The target is an archaeal metallo-beta-lactamase domain-containing protein: MKVLDALFMFRGIGLCSNIYVFWTPGKKVVMIDTGNGASENSISEMFKKYSIPLRRIEYIFLTHSHEDHISGVKEVLLYSNPIIVAHENTFSHLERLIGKLDTSRLVRAVDGQVIKTEYGSFRIIYTPGHTLDSICILNEDLKALFTGDTVFTGGFYGRTDLPTGDLTQMRKSLSRLLSIKVKYMFPGHGPYLKGEDSIRKNISEALSAASMEESENEYPVII

The starting design is an 84-residue minibinder: MSKRSKKKLEVLEQYTPDEVIMLIKFNGKQKGRVKFLLKALFAKVGKEEEEEIKKKVEEAIKGAPKGQEAYKEFLKEYEEEKKK

Here is the predicted structure of the unmutated complex.
């Protein structure tokens, strides 16, 4: 589904990340996350449906190392040779999944790094908590925050009880995100959120919930 | 139901059934969370989809005793409401 002029959002089916695709005719493609690699979440089928050129993928940003976000990279590599931007630890997980990567096509994502594309400047925000390799990606021109599994619409935050998860880091990451003014929040699962005030309230709710996890928080957490 | 809980249920209407079932799977050890999610899920399930959704929920909570307990309690109330 086209959610902005040059941005498509493909909701995952089953245990599968949302897949974000920047494309307009005449420009290259930028992706954020790749889903779970299952046929029902096929990148080539989605691109074909919307006439998005599979052979023109310039960048893939990966929000973190979980398989439901990174597994579609194998499919993309059949058609394109993108630069893959991710935390260093995410590359280790990806190599375990699909084999050795061309290191000349990898960019280690670090906090504050900016990557310029045809769709604007993408700033990396290190947001550990769900995993030690979790990042958010801010498109500074659109004021659009891609949150992976750090925070979701509804005041939900990513679970911290899986390997490399850490609740204290999640609280710090959520608190840091509160200082960022954005027009859009595009999470790794579920619907996106529009509106600076609504997004601020949403992240504040997530932080409040994360601060009460041991005190019988009645609200669900997301992967 | 509290005002906060009603607001959260309304937000969950923006989630797809598959997304809510995924949430049930990953919150399966938390009885109260599973009941909350089941309420949201079955509020938007049509009669034609109900059996498929029930099977997916049962699979999602497989191996989660607290989630299975929550589902049995929810389903009893849900089926009683349908008879009325």
């Amino acid at each position: 589904m086209k959610v902005l002029d040059a941005l498509f959002m493909f909701r995952g089916i089953g245990l599968c990340s949302n897949i974000y695709v920047f494309w307009t005719p005449g420009k290259k493609v930028v992706m954020i996350d790749t889903g779970n690699g299952a046929s029902e979440n096929s990148i080539s089928e989605m691109f074909k449906k919307y006439s998005i050129p599979l052979r023109r993928i310039e960048y893939i940003f990966l929000t973190h190392s979980h398989e439901d976000h990174i597994s579609g990279v194998k499919e993309v590599l059949l058609y394109s040779n993108p630069i893959i931007v991710a935390h260093e630890n995410t590359f280790s997980h990806l190599e375990r999944l699909i084999g050795k990567l061309d290191t000349s096509r990898l960019v280690r994502a670090v906090d504050g790094q900016v990557i310029k594309t045809e769709y604007g400047s993408f700033r990396i925000i290190y947001t550990p908590g769900h995993t030690l390799d979790s990042i958010c990606i801010l498109n500074e021109d659109l004021k659009a925050l891609f949150t992976g599994d750090t925070v979701f619409t509804g005041g939900f935050y990513g679970r911290t009880d899986l390997p490399t998860g850490d609740l204290t880091q999640m609280r710090k990451s959520l608190s840091r995100l509160l200082s960022i003014k954005v027009k859009y929040m595009f999470p790794g699962h579920g619907p996106y959120l529009k509106g600076e005030d609504s997004i601020r309230k949403n992240i504040s709710e997530a932080l409040s919930a994360a601060s009460m996890e041991e005190s019988e928080n009645e609200y669900p957490v997301i992967i | 139901m509290s005002k906060r809980s009603k607001k959260k249920l309304e937000v969950l209407e923006q989630y797809t059934p598959d997304e809510v079932i995924m949430l049930i799977k990953f919150n399966g050890k938390q009885k109260g969370r599973v009941k909350f999610l089941l309420k949201a899920l079955f509020a938007k399930v049509g009669k034609e989809e109900e059996e498929e959704i029930k099977k997916k929920v049962e699979e999602a909570i497989k191996g989660a005793p607290k989630g299975q307990e929550a589902y049995k309690e929810f389903l009893k109330e849900y089926e009683e409401e349908k008879k009325k």

Its first three helices meet target loops bearing Arg11, Leu15, Phe156 and His189, along with the target's C-terminal tail. Every complex here is a computed model, and every binding outcome a prediction drawn from it. All substitutions are in the binder.

Can we order valine 11 to isoleucine, leucine 12 to valine and phenylalanine 26 to tyrosine without worrying about losing binding? No, predicted binding falls sharply. The original side chains rest against target Thr153, Gly154, Phe156, Leu15 and Ile223. The variant has no reliable pose, so we cannot trace the damage.

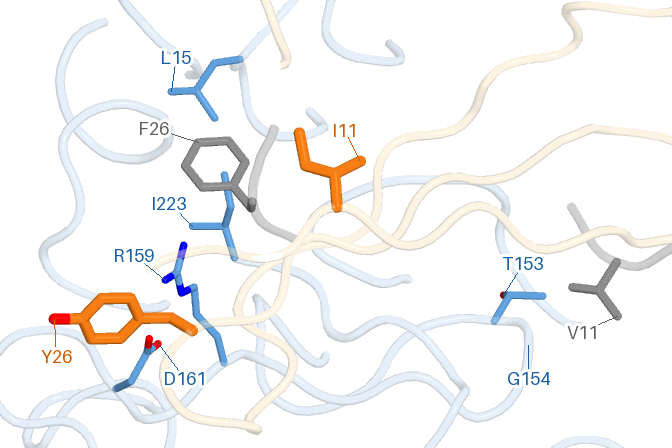
Phenylalanine 26 to tyrosine and valine 11 to isoleucine, overlaid on the earlier pose near target Leu15, Thr153 and Gly154, with old side chains gray, new ones orange and target residues blue. These views use one predicted model apiece and draw its polar contacts as dashes; the text follows the consensus of the predictions, so the two can differ.

Does tyrosine 15 to tryptophan bind more or less avidly than the start? About equally, the prediction says. The larger ring keeps the hydrogen bond to target Thr153's backbone and adds contact with Phe152, His189 and Ile223. Binder Lys8, however, loses its salt bridge to target Glu205, perhaps cancelling the gain. We keep tyrosine.

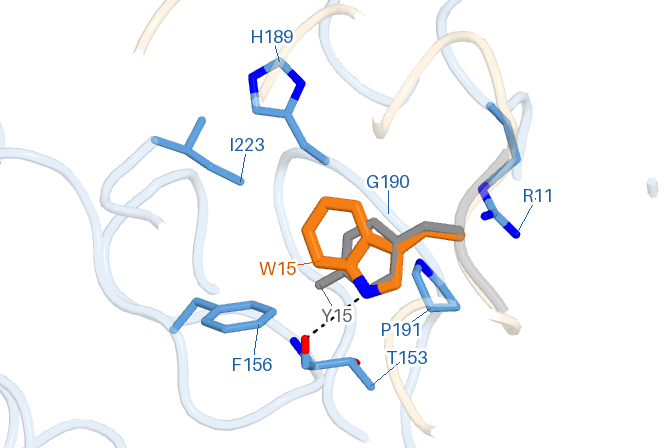
Tyrosine 15 to tryptophan, beside target Thr153, Phe156 and His189.

Good or bad for binding: glutamine 14 to glutamate, methionine 22 to lysine and phenylalanine 26 to glutamine? Good, by prediction, and this becomes the working design. The pose shifts. In helix 2, Lys22 keeps methionine's packing on target Leu15 and His189 and adds a salt bridge to Asp68. Gln26 trades greasy contacts for hydrogen bonds to target Asp149 and the Arg159 backbone, while Glu14 preserves glutamine's contacts. Polar partners seem to suit this patch, though no substitution earns the credit alone.

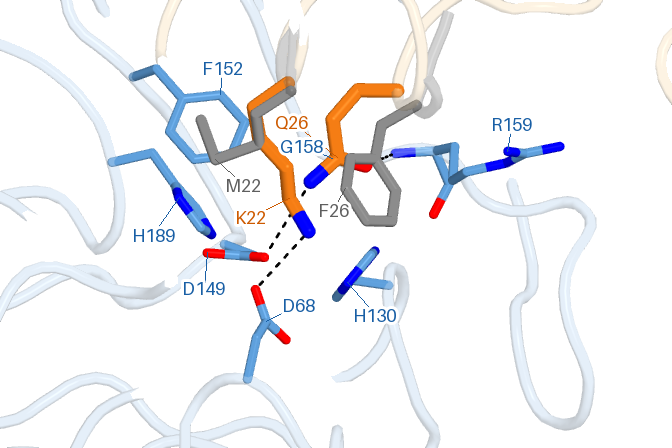
Phenylalanine 26 to glutamine and methionine 22 to lysine, with the old binder overlaid on the new pose, near target Asp68, Asp149 and Arg159.

How do valine 11 to isoleucine, glutamine 26 to isoleucine and phenylalanine 36 to tyrosine alter recognition? Predicted recognition worsens greatly. Ile11 packs as valine does, and Tyr36 leaves target Ile223 to graze Phe156. Ile26 still touches target Phe152, but its hydrocarbon side chain cannot replace glutamine's hydrogen bonds, a plausible part of the loss.

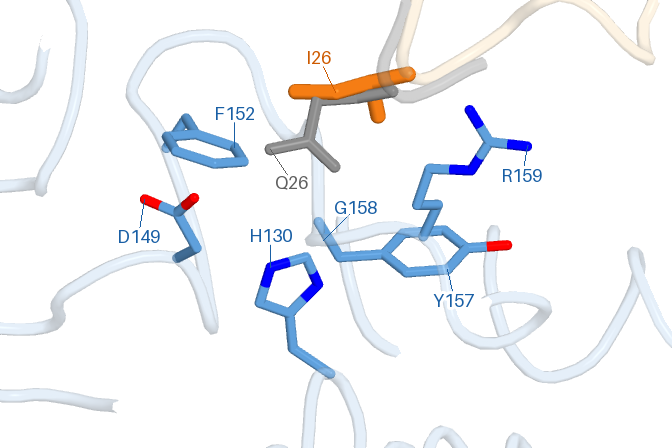
Glutamine 26 to isoleucine, near target Asp149, Phe152 and Arg159.

Is leucine 37 to methionine safe to order? No, binding is expected to drop. Both residues pack against target Phe156 from helix 3, and binder Arg33 loses its hydrogen bond to target Tyr157. The contacts explain little; branched leucine may simply fit better than flexible methionine.

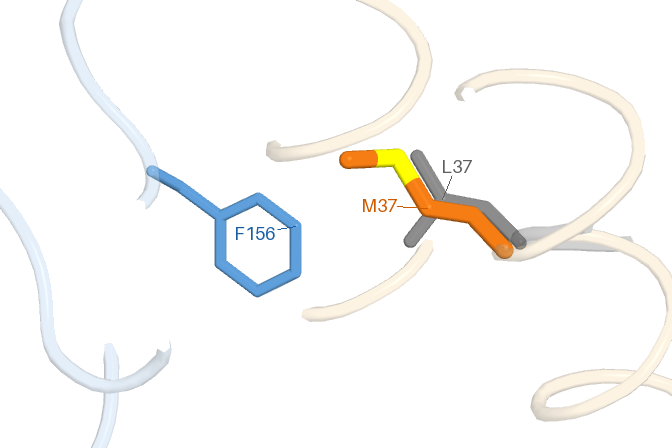
Leucine 37 to methionine, beside target Phe156.

With aspartate 18 to glutamate and lysine 29 to glutamate, is binding more or less avid than the working design's? Much less, in the model. The longer Glu18 loses aspartate's hydrogen bond to the backbone of target Gly14. Glu29, in the loop after helix 2, puts a negative charge against target Asp161. Either could be costly.

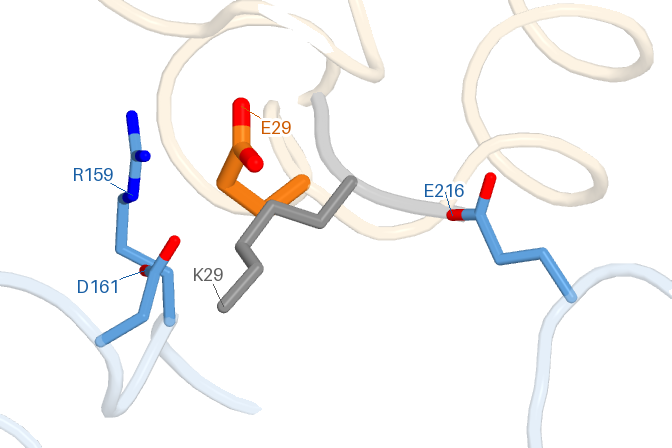
Lysine 29 to glutamate, near target Arg159 and Asp161.

Good or bad: glutamate 14 to glycine, glutamine 26 to methionine and phenylalanine 36 to arginine? Very bad for predicted binding. Gly14 has no side chain to lay against target Pro191, Met26 gives up the hydrogen bonds to target Asp149 and Arg159, and Arg36 settles on target Phe156 instead of Ile223. Helix 1 also loses contacts with target Thr153 and Gly154, so the cause may be spread widely.

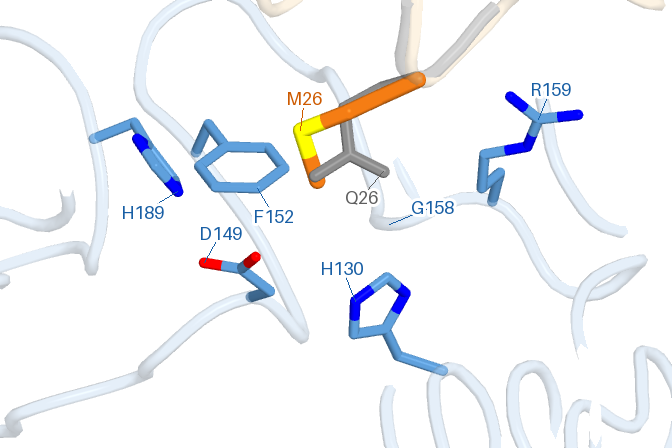
Glutamine 26 to methionine, near target Asp149, Phe152 and Arg159.

What do arginine 4 to glutamine and aspartate 18 to tyrosine do to recognition? It is computed to be far poorer. Gln4 lets go of target Ile223, and binder Lys8 loses its hydrogen bond to target Gly154. Tyr18, like glutamate before it, touches target Gly14 without bonding to its backbone, suggesting that this spot suits aspartate's short reach.

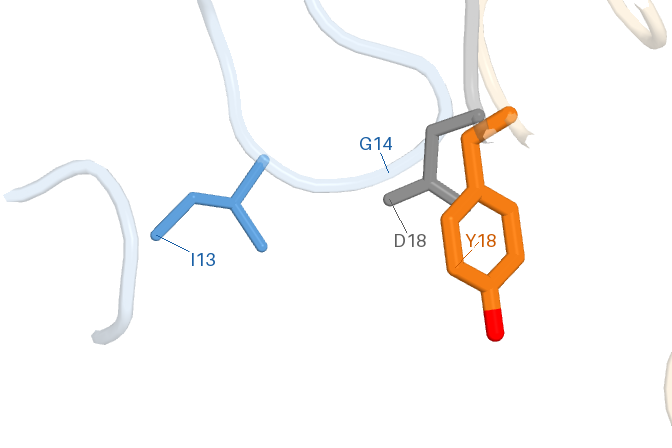
Aspartate 18 to tyrosine, beside target Ile13 and Gly14.

Can we order glutamine 30 to arginine without sacrificing binding? Yes, predicted binding holds steady. This loop residue turns a hydrogen bond with target Glu213 into a salt bridge and also bonds to target Tyr157. Binder Arg33 loses its own bond to Tyr157, so the exchange may be even. The working design stays.

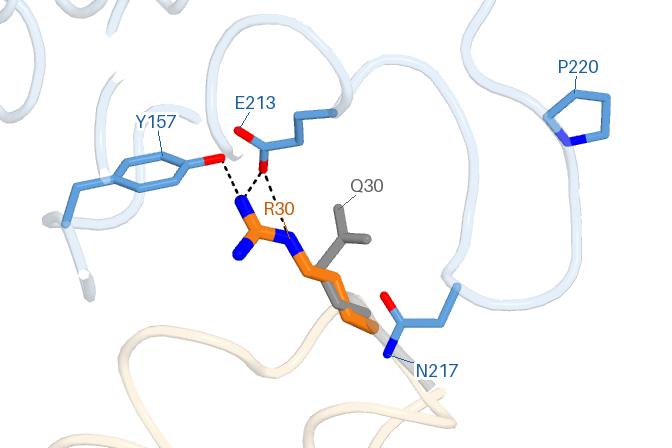
Glutamine 30 to arginine, near target Tyr157 and Glu213.

Does lysine 29 to arginine bind more or less avidly? Equally, as modeled. Arginine keeps the contact with target Asp161 and forms a salt bridge there, but swapping one positive group for another apparently adds little. Lysine stays.

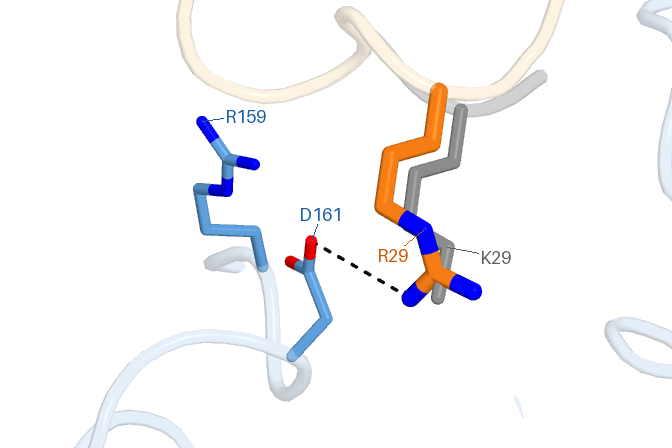
Lysine 29 to arginine, near target Arg159 and Asp161.

Good or bad for binding: lysine 25 to glutamate? Good, the prediction says, and we carry it forward. Both residues bond to target Arg159 through their own backbone, and binder Gln26 now packs against that arginine too. No salt bridge appears at position 25, but replacing a positive charge with a negative one near arginine probably eases repulsion.

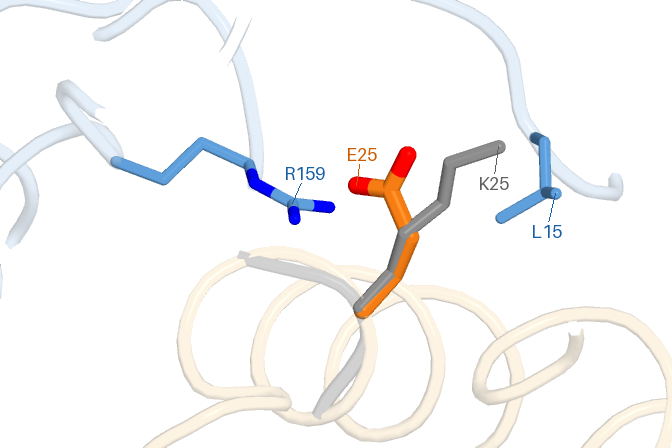
Lysine 25 to glutamate, near target Leu15 and Arg159.

How do leucine 23 to threonine and glutamate 25 to aspartate alter recognition? Predicted recognition worsens. Asp25 gains a salt bridge to target Arg159, but Thr23 offers target Phe156 less hydrophobic surface than leucine does. Binder Tyr15 and Gln26 also lose packing on target Gly190 and Arg159, respectively. Those losses seem to outweigh the new charge pair.

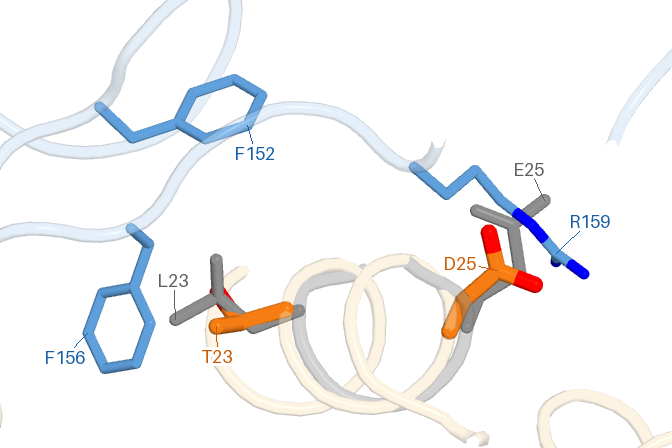
Glutamate 25 to aspartate and leucine 23 to threonine, near target Phe152, Phe156 and Arg159.

Could we safely order tyrosine 15 to methionine, glutamate 19 to aspartate and glutamine 26 to asparagine? No, expected binding falls steeply. The originals bond to target Thr153, Arg11 and Asp149, respectively. Methionine lacks tyrosine's hydroxyl, and the other two replacements may be too short, but without a dependable pose this remains conjecture.

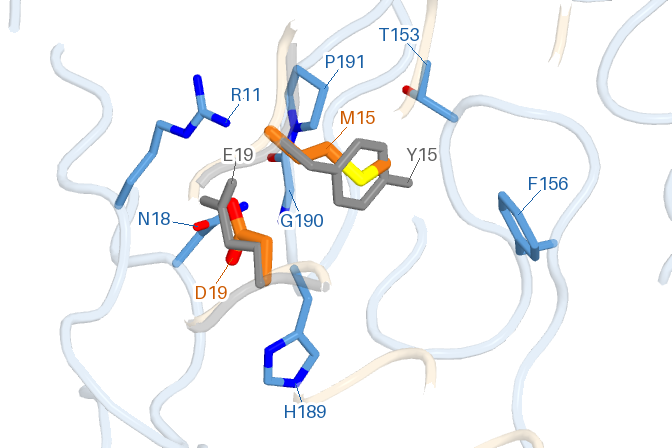
Tyrosine 15 to methionine and glutamate 19 to aspartate, overlaid on the earlier pose near target Arg11, Thr153 and Pro191.

Does pairing lysine 29 to glutamine with glutamine 30 to arginine give more or less avid binding? More avid, by prediction, and both join the working design. Gln29 gives up the salt bridge Lys29 has by now formed with target Asp161. Arg30 bridges to target Glu213 and bonds to the backbones of Tyr157 and Gly158, while binder Gln26 gains a backbone-to-backbone bond with target Arg159. Arg30 alone makes no difference in the earlier design, so Gln29 or Glu25 may help it settle.

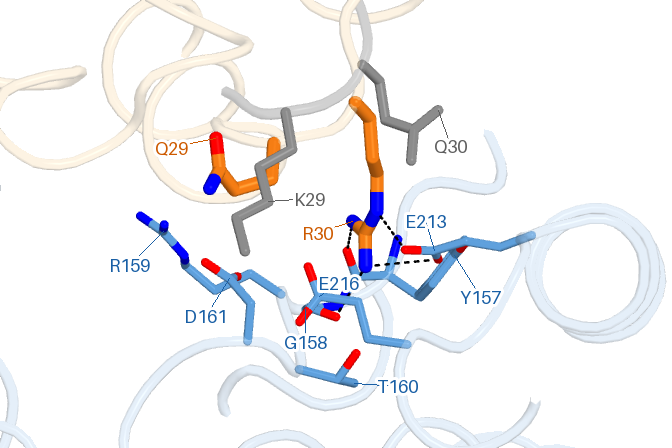
Glutamine 30 to arginine and lysine 29 to glutamine, near target Tyr157, Gly158, Asp161 and Glu213.

Good or bad: arginine 30 to aspartate and arginine 33 to serine? Bad for predicted binding. Neither new residue keeps steady contact with the target. Arg33 only brushes it, so losing Arg30's network is the likelier cause, especially as aspartate shares target Glu213's charge.

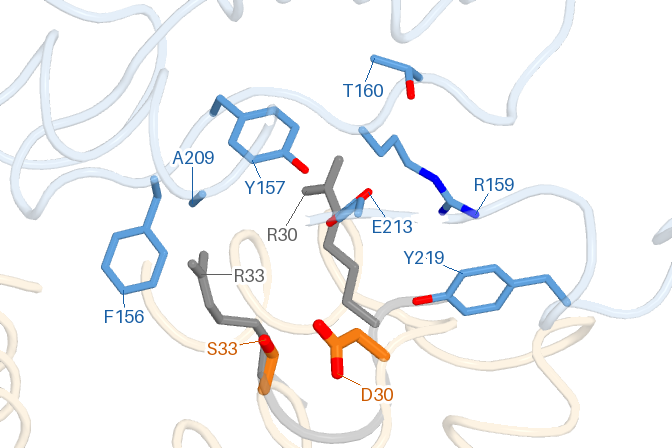
Arginine 30 to aspartate and arginine 33 to serine, near target Tyr157, Ala209 and Glu213.

The best design carries Glu14, Lys22, Glu25, Gln26, Gln29 and Arg30, and is predicted to bind far better than the start, with a confidently modeled interface: MSKRSKKKLEVLEEYTPDEVIKLIEQNGQRKGRVKFLLKALFAKVGKEEEEEIKKKVEEAIKGAPKGQEAYKEFLKEYEEEKKK

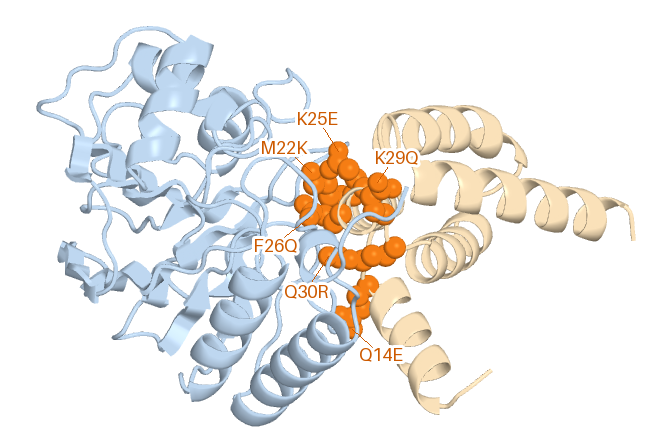
The final complex, with the target pale blue, the binder pale orange and side chains changed from the start as orange spheres.

So what does this target want? The predictions favor well-placed polar groups along helix 2 and the following loop: Asp18 for the backbone of target Gly14, Glu19 for Arg11, Lys22 for Asp68, Glu25 near Arg159, Gln26 for Asp149, and Arg30 for Glu213 and the Tyr157–Gly158 backbone, with a neutral Gln29 beside it. They also favor an aromatic hydrogen-bond donor at binder position 15, Lys8 facing target Glu205, and leucines at binder positions 12, 23 and 37 around target Phe156.

They discourage hydrophobic residues at binder position 26, larger ones at 18, acids at 29 or 30 and methionine at 37, though most of these warnings come from combined substitutions. An extra salt bridge alone is no assurance of better predicted binding.